Changes to a nanobody against a Lysobacter LprI-like protein

The target is the lysozyme inhibitor LprI-like N-terminal domain-containing protein from Lysobacter, possibly just one domain of it.

Target sequence: MTRPSYDHCLEQTEGVTPAIQECVDTEYEYQDKRLNDAYKALLTKLPQERHDGLREQQRAWIKKRDADCDTGPEPGQGQTLEANACLVDMTAARAGELEAMLAGA

Starting nanobody, numbered sequentially rather than by an antibody scheme: QVQLQESGGGLVQAGGSLTLSCAVSGLSLRYLAMGWFRQAPGKEREFVAAIDRSGGSTYYTDSVKGRFTISRDNAKNTVFLQMNSLKPEDTAVYYCAARPTDDPDNFYDVGGYFYWGQGTQVTVSS

Backbone model:
Amino acid sequence: MTRPSYDHCLEQTEGVTPAIQECVDTEYEYQDKRLNDAYKALLTKLPQERHDGLREQQRAWIKKRDADCDTGPEPGQGQTLEANACLVDMTAARAGELEAMLAGA
Amino acid sequence: QVQLQESGGGLVQAGGSLTLSCAVSGLSLRYLAMGWFRQAPGKEREFVAAIDRSGGSTYYTDSVKGRFTISRDNAKNTVFLQMNSLKPEDTAVYYCAARPTDDPDNFYDVGGYFYWGQGTQVTVSS
Repeated sequence: MTRPSYDHCLEQTEGVTPAIQECVDTEYEYQDKRLNDAYKALLTKLPQERHDGLREQQRAWIKKRDADCDTGPEPGQGQTLEANACLVDMTAARAGELEAMLAGA
Repeated sequence: QVQLQESGGGLVQAGGSLTLSCAVSGLSLRYLAMGWFRQAPGKEREFVAAIDRSGGSTYYTDSVKGRFTISRDNAKNTVFLQMNSLKPEDTAVYYCAARPTDDPDNFYDVGGYFYWGQGTQVTVSS
């Protein structure tokens, strides 16, 4: 789940493209760190024989995210913003999934 | 889909310079950590340089420190490798590589990179 501060940031932009991109970048940085922290913690807690499976799951997820959020060959500003927001949303959802796995480990 | 295209390779005399470029499409460069690898004939692909998503951290293999500089231009969706003081042992195919999220695997590791270019030949003559 993305943070309430992300929603608030977007509300303050009044549709101005550079301001929207800044909100997206800030949230992406947070969610990416959150995801990577959970992933590293899982590798630490899981026995070695489970590591390859987790890495393959993460690789598959990355390919799916990038395919779902693909900008296409020559995106306009709006398409680029939509694709970047798509990356934020998918990264936040995956971070939550990994955190849930960590809690159950 | 995410595609990487290298350019700028060629033949250069020892002591010379080249700039390699890597154009990225399908994904914004701002969310990618980037690396350069190289492969000489009969050898394994080896790490050369890496740059994080923000550009705040750069990393180099020891044999290129002080001679090579990795940089990124998010507006052009392009990563660069400036190669100065080239030596014959720098002769190799150079590959651009990308990873869209920080993986706990070492950024030196080929296996940590998800997207690869086709490579560009750099040949350094004596």

All structures and outcomes here are computed, coming from comparisons of predicted interfaces rather than from measurements.

The first step combines L27F and Y31F in the binder's CDR1 with R53F in CDR2, and is predicted to be severely damaging. No reliable binding arrangement emerges. In the starting design, Leu27 rests against the target's Leu87, Tyr31 hydrogen-bonds to the target's Gln21 and Asp25, and Arg53 forms a salt bridge with its Asp32. Phenylalanine can supply neither the hydroxyl nor the charge, a plausible cause, though the changes cannot be judged separately.

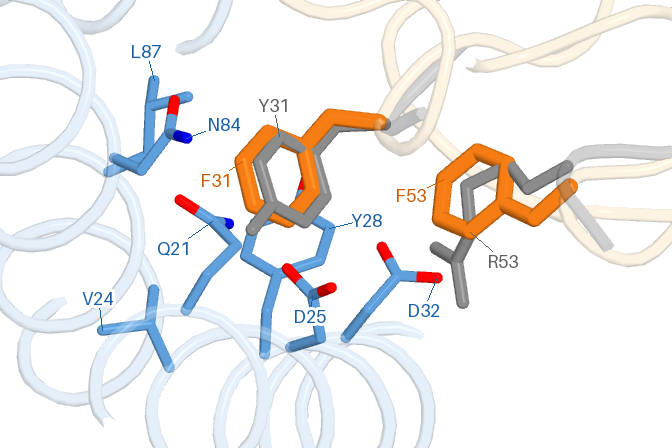
Y31F and R53F are shown near target Gln21, Asp25, Tyr28 and Asp32, with old side chains in gray, new ones in orange and target residues in blue. The close-ups each come from a single predicted structure, whose polar contacts are dashed; the discussion ignores those that don't recur across predictions.

With T101M and D109R, both in CDR3, the modelled interface improves. Thr101 hydrogen-bonded to the target's Asn36, whereas methionine lies against Leu35, Asn36 and Tyr39, a partly nonpolar surface that plausibly suits a long, flexible side chain. Asp109 had no consistent contact, and its replacement sits near the target's similarly charged Arg55. The binder also shifts: its Leu27 reaches target Tyr28, and its Asp102 and Asp103 gain hydrogen bonds to Asn36 and Tyr39 respectively. Neither change can take sole credit, and both are carried forward.

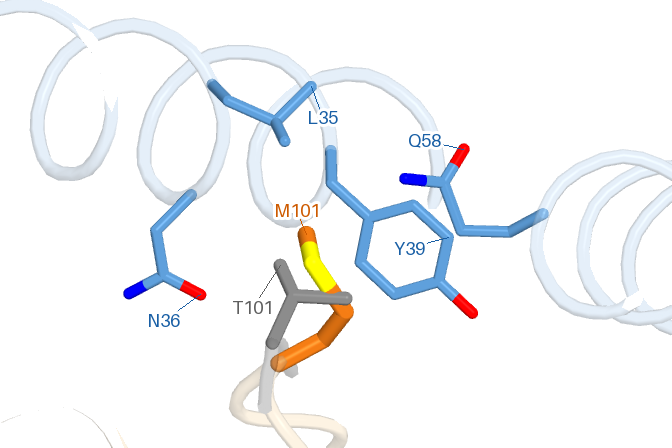
T101M is shown with target Leu35, Asn36, Tyr39 and Gln58, the old binder overlaid on the new pose.

Next, Y113R and F114I in CDR3 are computed to be strongly unfavorable. The backbone of Tyr113 was hydrogen-bonded to the target's Arg59, while Phe114 lay against Arg59 and Ile62. The variant cannot be placed with confidence. Another positive charge near Arg59 may be repelled, but the reshaping of position 114 could also contribute.

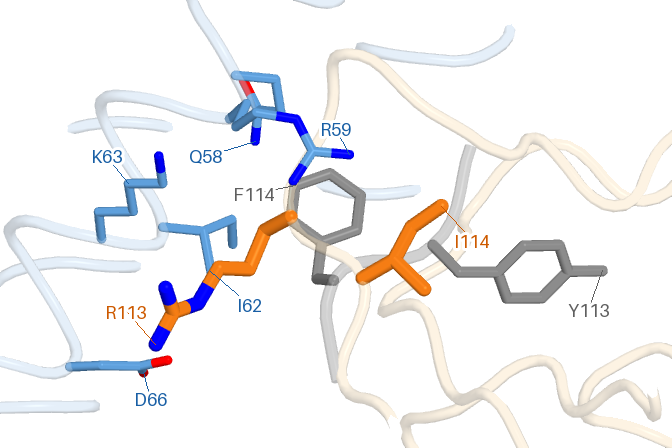
Y113R and F114I are overlaid on the earlier design's pose beside target Arg59 and Ile62.

Pairing R53H in CDR2 with G112R in CDR3 is expected to hurt badly, and leaves the binder's position uncertain. Arg53 now both pairs with the target's Asp32 and hydrogen-bonds to its Asn36, roles that a shorter, mostly neutral histidine would struggle to fill. Gly112 only grazed the target's Arg59, and arginine there would add bulk and a like charge. Either change could be responsible.

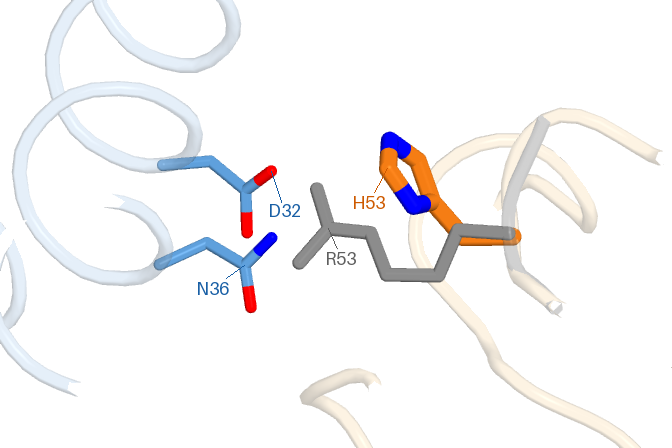
R53H is overlaid on the earlier design's pose next to target Asp32 and Asn36.

The single CDR3 change Y115Q makes the modelled interface deteriorate sharply. Tyr115 both hydrogen-bonded to the target's Asp66 and lay against it, while glutamine holds no lasting contact. The binder moves, and its Leu27 and Asp103 lose their packing against target Tyr28 and Tyr39. Glutamine can donate hydrogen bonds too, so the reach and rigid ring of tyrosine probably matter along with its polar tip.

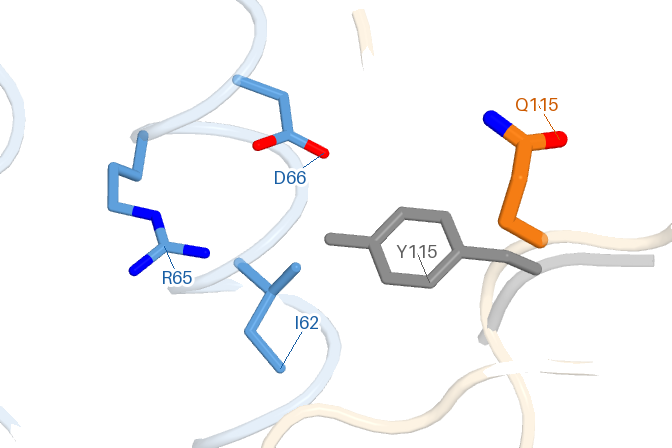
Y115Q is shown with target Ile62, Arg65 and Asp66.

Two CDR3 changes, D102N and F114N, are together predicted to be highly damaging. Asp102 hydrogen-bonded to the target's Asn36 through backbone and side chain, and touched Lys40. Phe114 covered the target's Arg59 and Ile62. With no dependable model of the variant, the cause is an inference: a negative charge disappears near a lysine, and a polar amide replaces a nonpolar partner for Ile62.

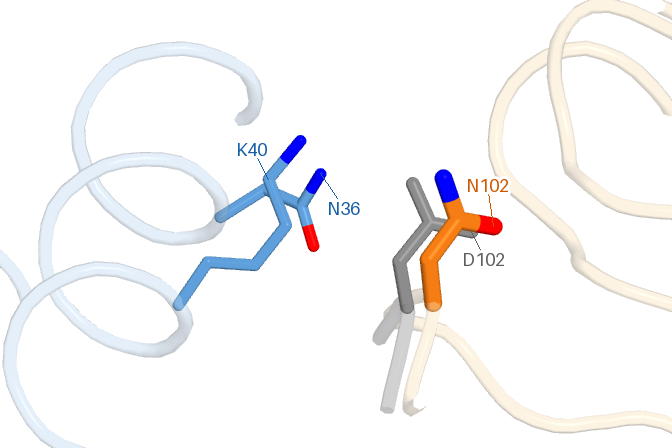
D102N is overlaid on the earlier design's pose with target Asn36 and Lys40.

The step with L27D in CDR1 and D103K in CDR3 is computed to be very unfavorable, yielding no trustworthy pose. Leu27 lay against the target's Tyr28, a contact poorly suited to aspartate. Asp103 hydrogen-bonded to target Tyr39, touched Leu43 and formed a salt bridge with Arg55. Lysine would turn that attraction into repulsion, though its share of the loss is not isolated.

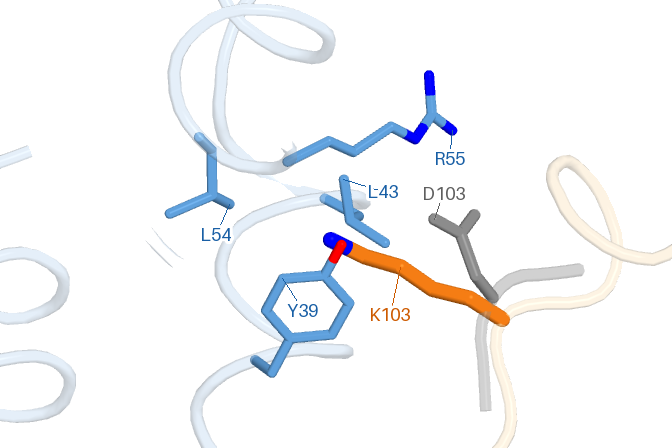
D103K is overlaid on the earlier design's pose among target Tyr39, Leu43 and Arg55.

Making Y31V in CDR1 and G112W in CDR3 is expected to hurt. Since the binder's earlier shift, Tyr31 has rested against the target's Tyr28, Glu29 and Asp32, and valine keeps those neighbors. Tryptophan spreads over target Arg55 and Arg59, where glycine had scarcely any contact. Elsewhere the binder's Asp105 gains a salt bridge with Arg55, but its Asp102 loses a side-chain hydrogen bond to Asn36 and its Asp103 loses packing against Tyr39 and Leu43. The new contacts apparently do not make up for the losses.

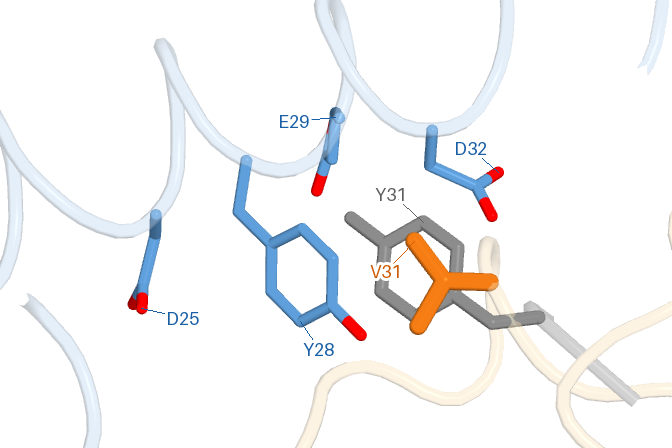
Y31V is shown with target Asp25, Tyr28, Glu29 and Asp32.

On its own, F114V in CDR3 is predicted to be advantageous. Valine keeps the contact with the target's Ile62 but gives up the one with Arg59, and the binder's Tyr113 loses its backbone hydrogen bond to that arginine. The contacts do not explain the gain, although a compact nonpolar group may fit more easily against Ile62. Since isoleucine resembles valine, the result also casts suspicion on Y113R in the earlier pairing with F114I. Val114 joins the best design so far.

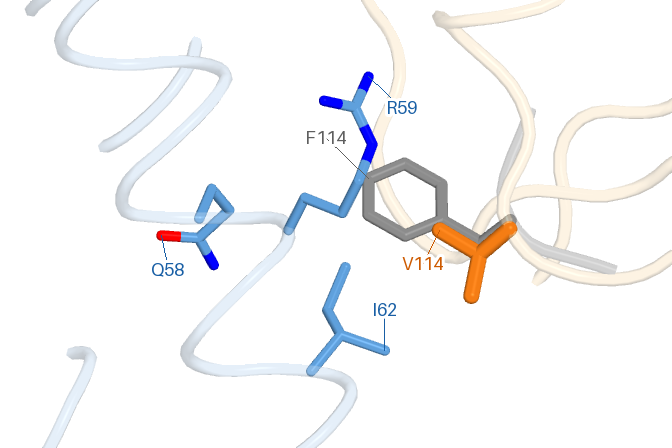
F114V is shown with target Gln58, Arg59 and Ile62.

When Y31I is made alone in CDR1, the modelled interface deteriorates greatly. Isoleucine still meets the target's Tyr28 and Asp32 but no longer Glu29. The effect reaches CDR3, where Met101 leaves target Leu35 and Asn36 and picks up Ile62. This suggests that Tyr31 helps seat the neighboring loop as well as making contacts of its own.

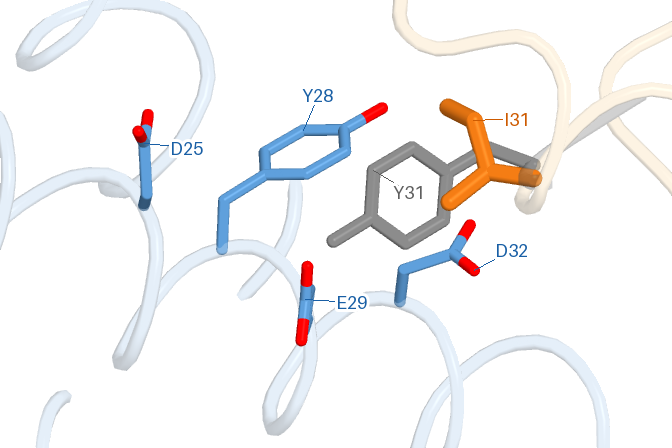
Y31I is shown beside target Tyr28, Glu29 and Asp32.

R30Y in CDR1 together with D102Y in CDR3 is computed to be markedly unfavorable. Arg30 had a salt bridge with the target's Glu29, whereas tyrosine only brushes Asp25. At position 102, a backbone hydrogen bond to target Asn36 gives way to simple packing. The binder shifts, and its Tyr31 trades Glu29 and Asp32 for hydrogen bonds to Gln21 and Asp25, as in the starting design. Either lost polar contact may have helped hold the previous placement.

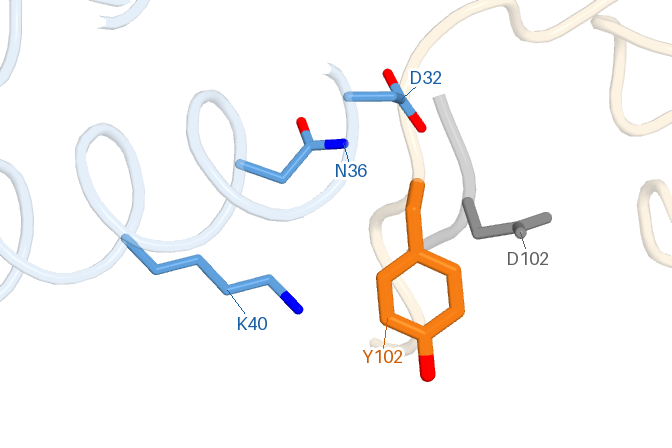
D102Y is shown with target Asp32, Asn36 and Lys40, the old binder overlaid on the new pose.

Combining L27G in CDR1 with Y115R in CDR3 is expected to hurt severely, and no credible complex is predicted. Glycine removes the side chain that met the target's Tyr28. Arginine might seem a natural partner for the target's Asp66, but it lacks the ring of Tyr115 and would bring a positive charge near target Arg65. The two effects cannot be separated.

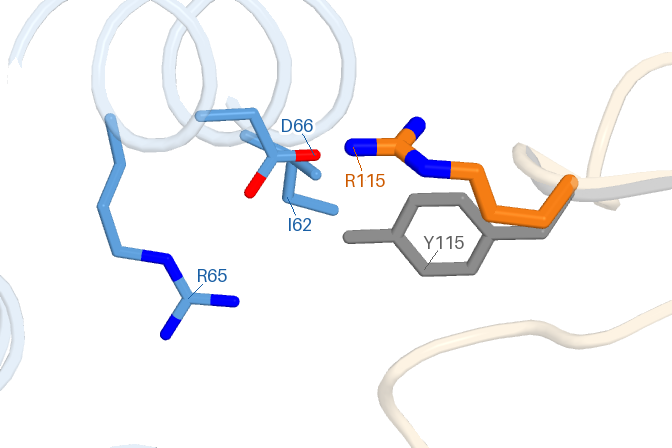
Y115R is overlaid on the earlier design's pose near target Ile62, Arg65 and Asp66.

The CDR3 pair D105Y and Y115H is predicted to do heavy damage, with the binder's placement unresolved. Asp105 made only glancing contact with the target's Arg55, although its charge suits that neighborhood. Histidine retains a ring at position 115 but is shorter than tyrosine and may not reach target Asp66. That would agree with the glutamine result, without clearing D105Y.

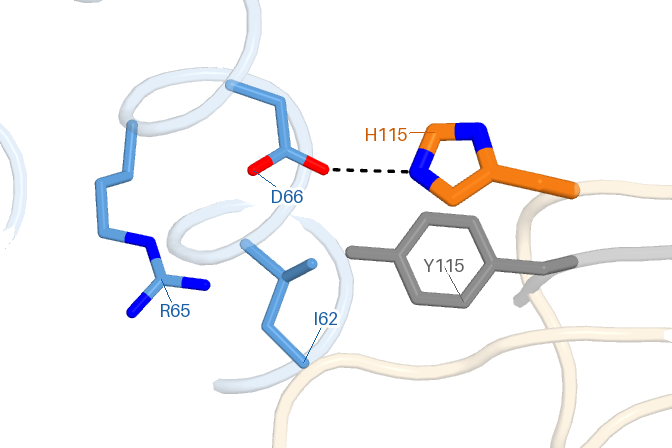
Y115H is shown with target Ile62, Arg65 and Asp66.

Introducing L27M in CDR1 with N106T and G111D in CDR3 is computed to be favorable. Met27 only lightly touches the target's Tyr28 and Arg65. Thr106 lies against target Arg55 as asparagine did, and Asp111 preserves glycine's backbone hydrogen bond to Arg59. The binder's Asp105 gains a salt bridge with Arg55, while its Arg109 comes near the like-charged Arg59. Extra negative charge beside these target arginines may help, but no change is tested alone. All three enter the best design so far.

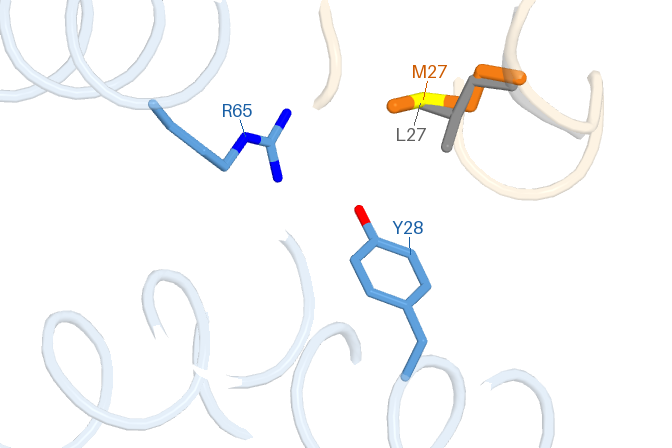
L27M is shown with target Tyr28 and Arg65.

With Y31W in CDR1 and D105K and D111V in CDR3, the modelled interface deteriorates drastically, leaving no well-defined pose. Tryptophan would need more room than Tyr31 against the target's Tyr28, Glu29 and Asp32. Lys105 reverses the charge that paired with target Arg55, and Val111 removes an acid near Arg59. Both crowding and a poorer charge match are plausible.

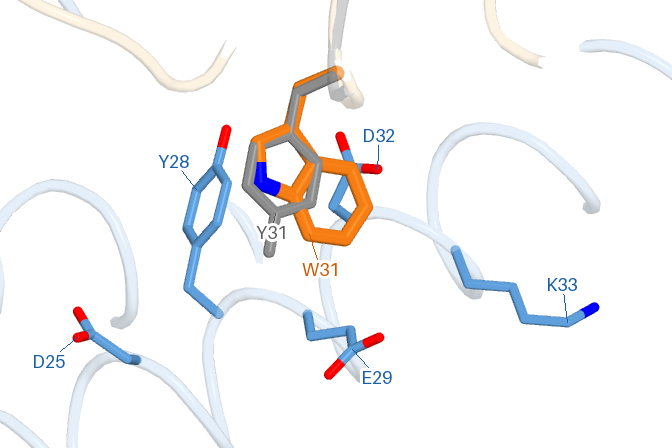
Y31W is overlaid on the earlier design's pose with target Tyr28, Glu29, Asp32 and Lys33.

Y31W in CDR1, this time with R109K and Y115F in CDR3, is predicted to be very damaging. Again the complex cannot be modelled reliably. Arg109 now forms a salt bridge with the target's Asp52, despite lying near Arg55 and Arg59, and lysine may not reproduce that geometry. Phenylalanine lacks the hydroxyl that Tyr115 offers target Asp66. Tryptophan is common to this step and the preceding one, but its companions prevent a firm verdict.

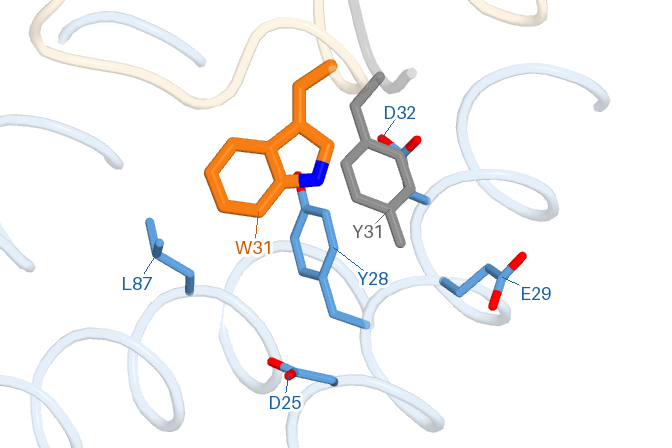
Y31W is shown with target Tyr28, Glu29, Asp32 and Leu87.

Y31I in CDR1 paired with D105N in CDR3 is expected to hurt substantially. As before, Ile31 loses the target's Glu29, and the binder's Met101 trades Leu35 and Asn36 for Ile62. Neutral Asn105 keeps only a faint contact with target Arg55 in place of the salt bridge. Because Y31I was already strongly unfavorable alone, the separate cost of D105N is unclear.

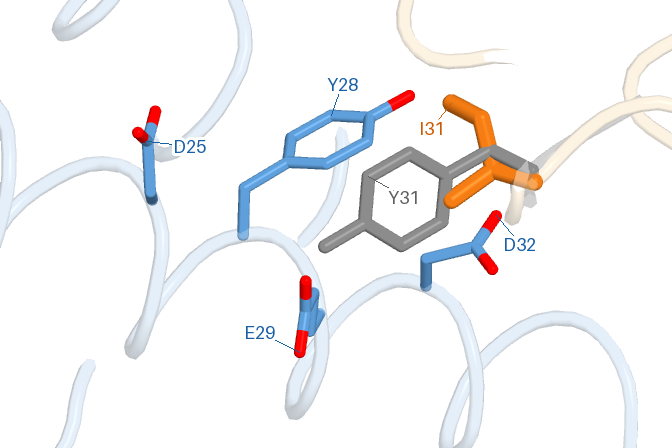
Y31I is shown with target Asp25, Tyr28, Glu29 and Asp32.

The lone change D103Y in CDR3 is computed to be strongly unfavorable. Tyrosine still lies against the target's Tyr39, but the hydrogen bond to it and the salt bridge with Arg55 are gone. Farther away, the binder's Gln1 loses its hydrogen bond to target Asp70, and its Tyr31 loses Glu29 and Asp32. A small acid able to engage both Tyr39 and Arg55 seems to steady the wider interface, a reading that also fits the lysine variant.

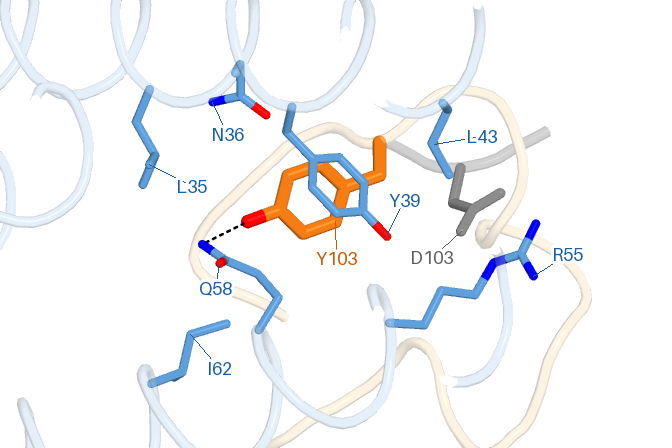
D103Y is shown with target Tyr39, Leu43 and Arg55.

The best design overall carries L27M, T101M, N106T, D109R, G111D and F114V. Its predicted interface is confident and far better than that of the starting design.

Final sequence: QVQLQESGGGLVQAGGSLTLSCAVSGMSLRYLAMGWFRQAPGKEREFVAAIDRSGGSTYYTDSVKGRFTISRDNAKNTVFLQMNSLKPEDTAVYYCAARPMDDPDTFYRVDGYVYWGQGTQVTVSS

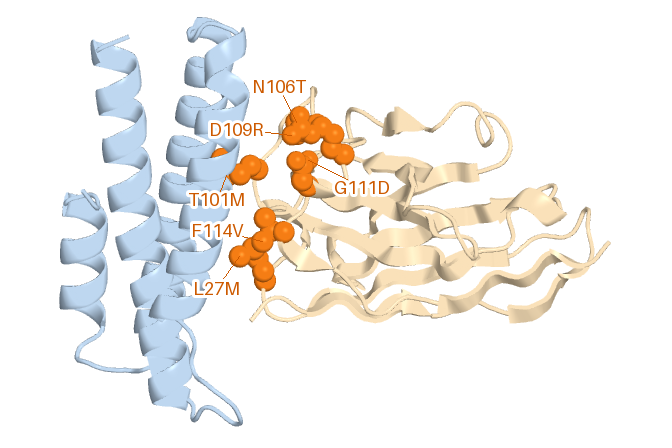
The whole final complex is shown with the target in pale blue, the binder in pale orange and the side chains that differ from the start as orange spheres.

The predictions favor a binder that matches this mostly helical surface patch by patch. The clearest support, from single changes, is for tyrosine at binder position 31 against the target's Tyr28, Glu29 and Asp32, aspartate at 103 engaging Tyr39 and Arg55, and tyrosine at 115 meeting Asp66. At 114, a small nonpolar valine against target Ile62 is preferred to phenylalanine.

Other preferences rest on combined changes and are less certain. The target's acidic Glu29, Asp32 and Asp52 pair with binder arginines at 30, 53 and 109 respectively, while its basic Arg55 and Arg59 accommodate aspartates at 105 and 111. Methionine at 101 covers target Leu35, Asn36, Tyr39 and Gln58, and the binder's backbone at 100 and 102 hydrogen-bonds to Asn36.

The predictions argue against replacing Tyr31 or Tyr115, even with other aromatics, and against exchanging the polar contacts of Asp103 for bulk. Further positive charge near target Arg55 and Arg59 also looks unpromising, Arg109 being an exception that has an acidic partner within reach.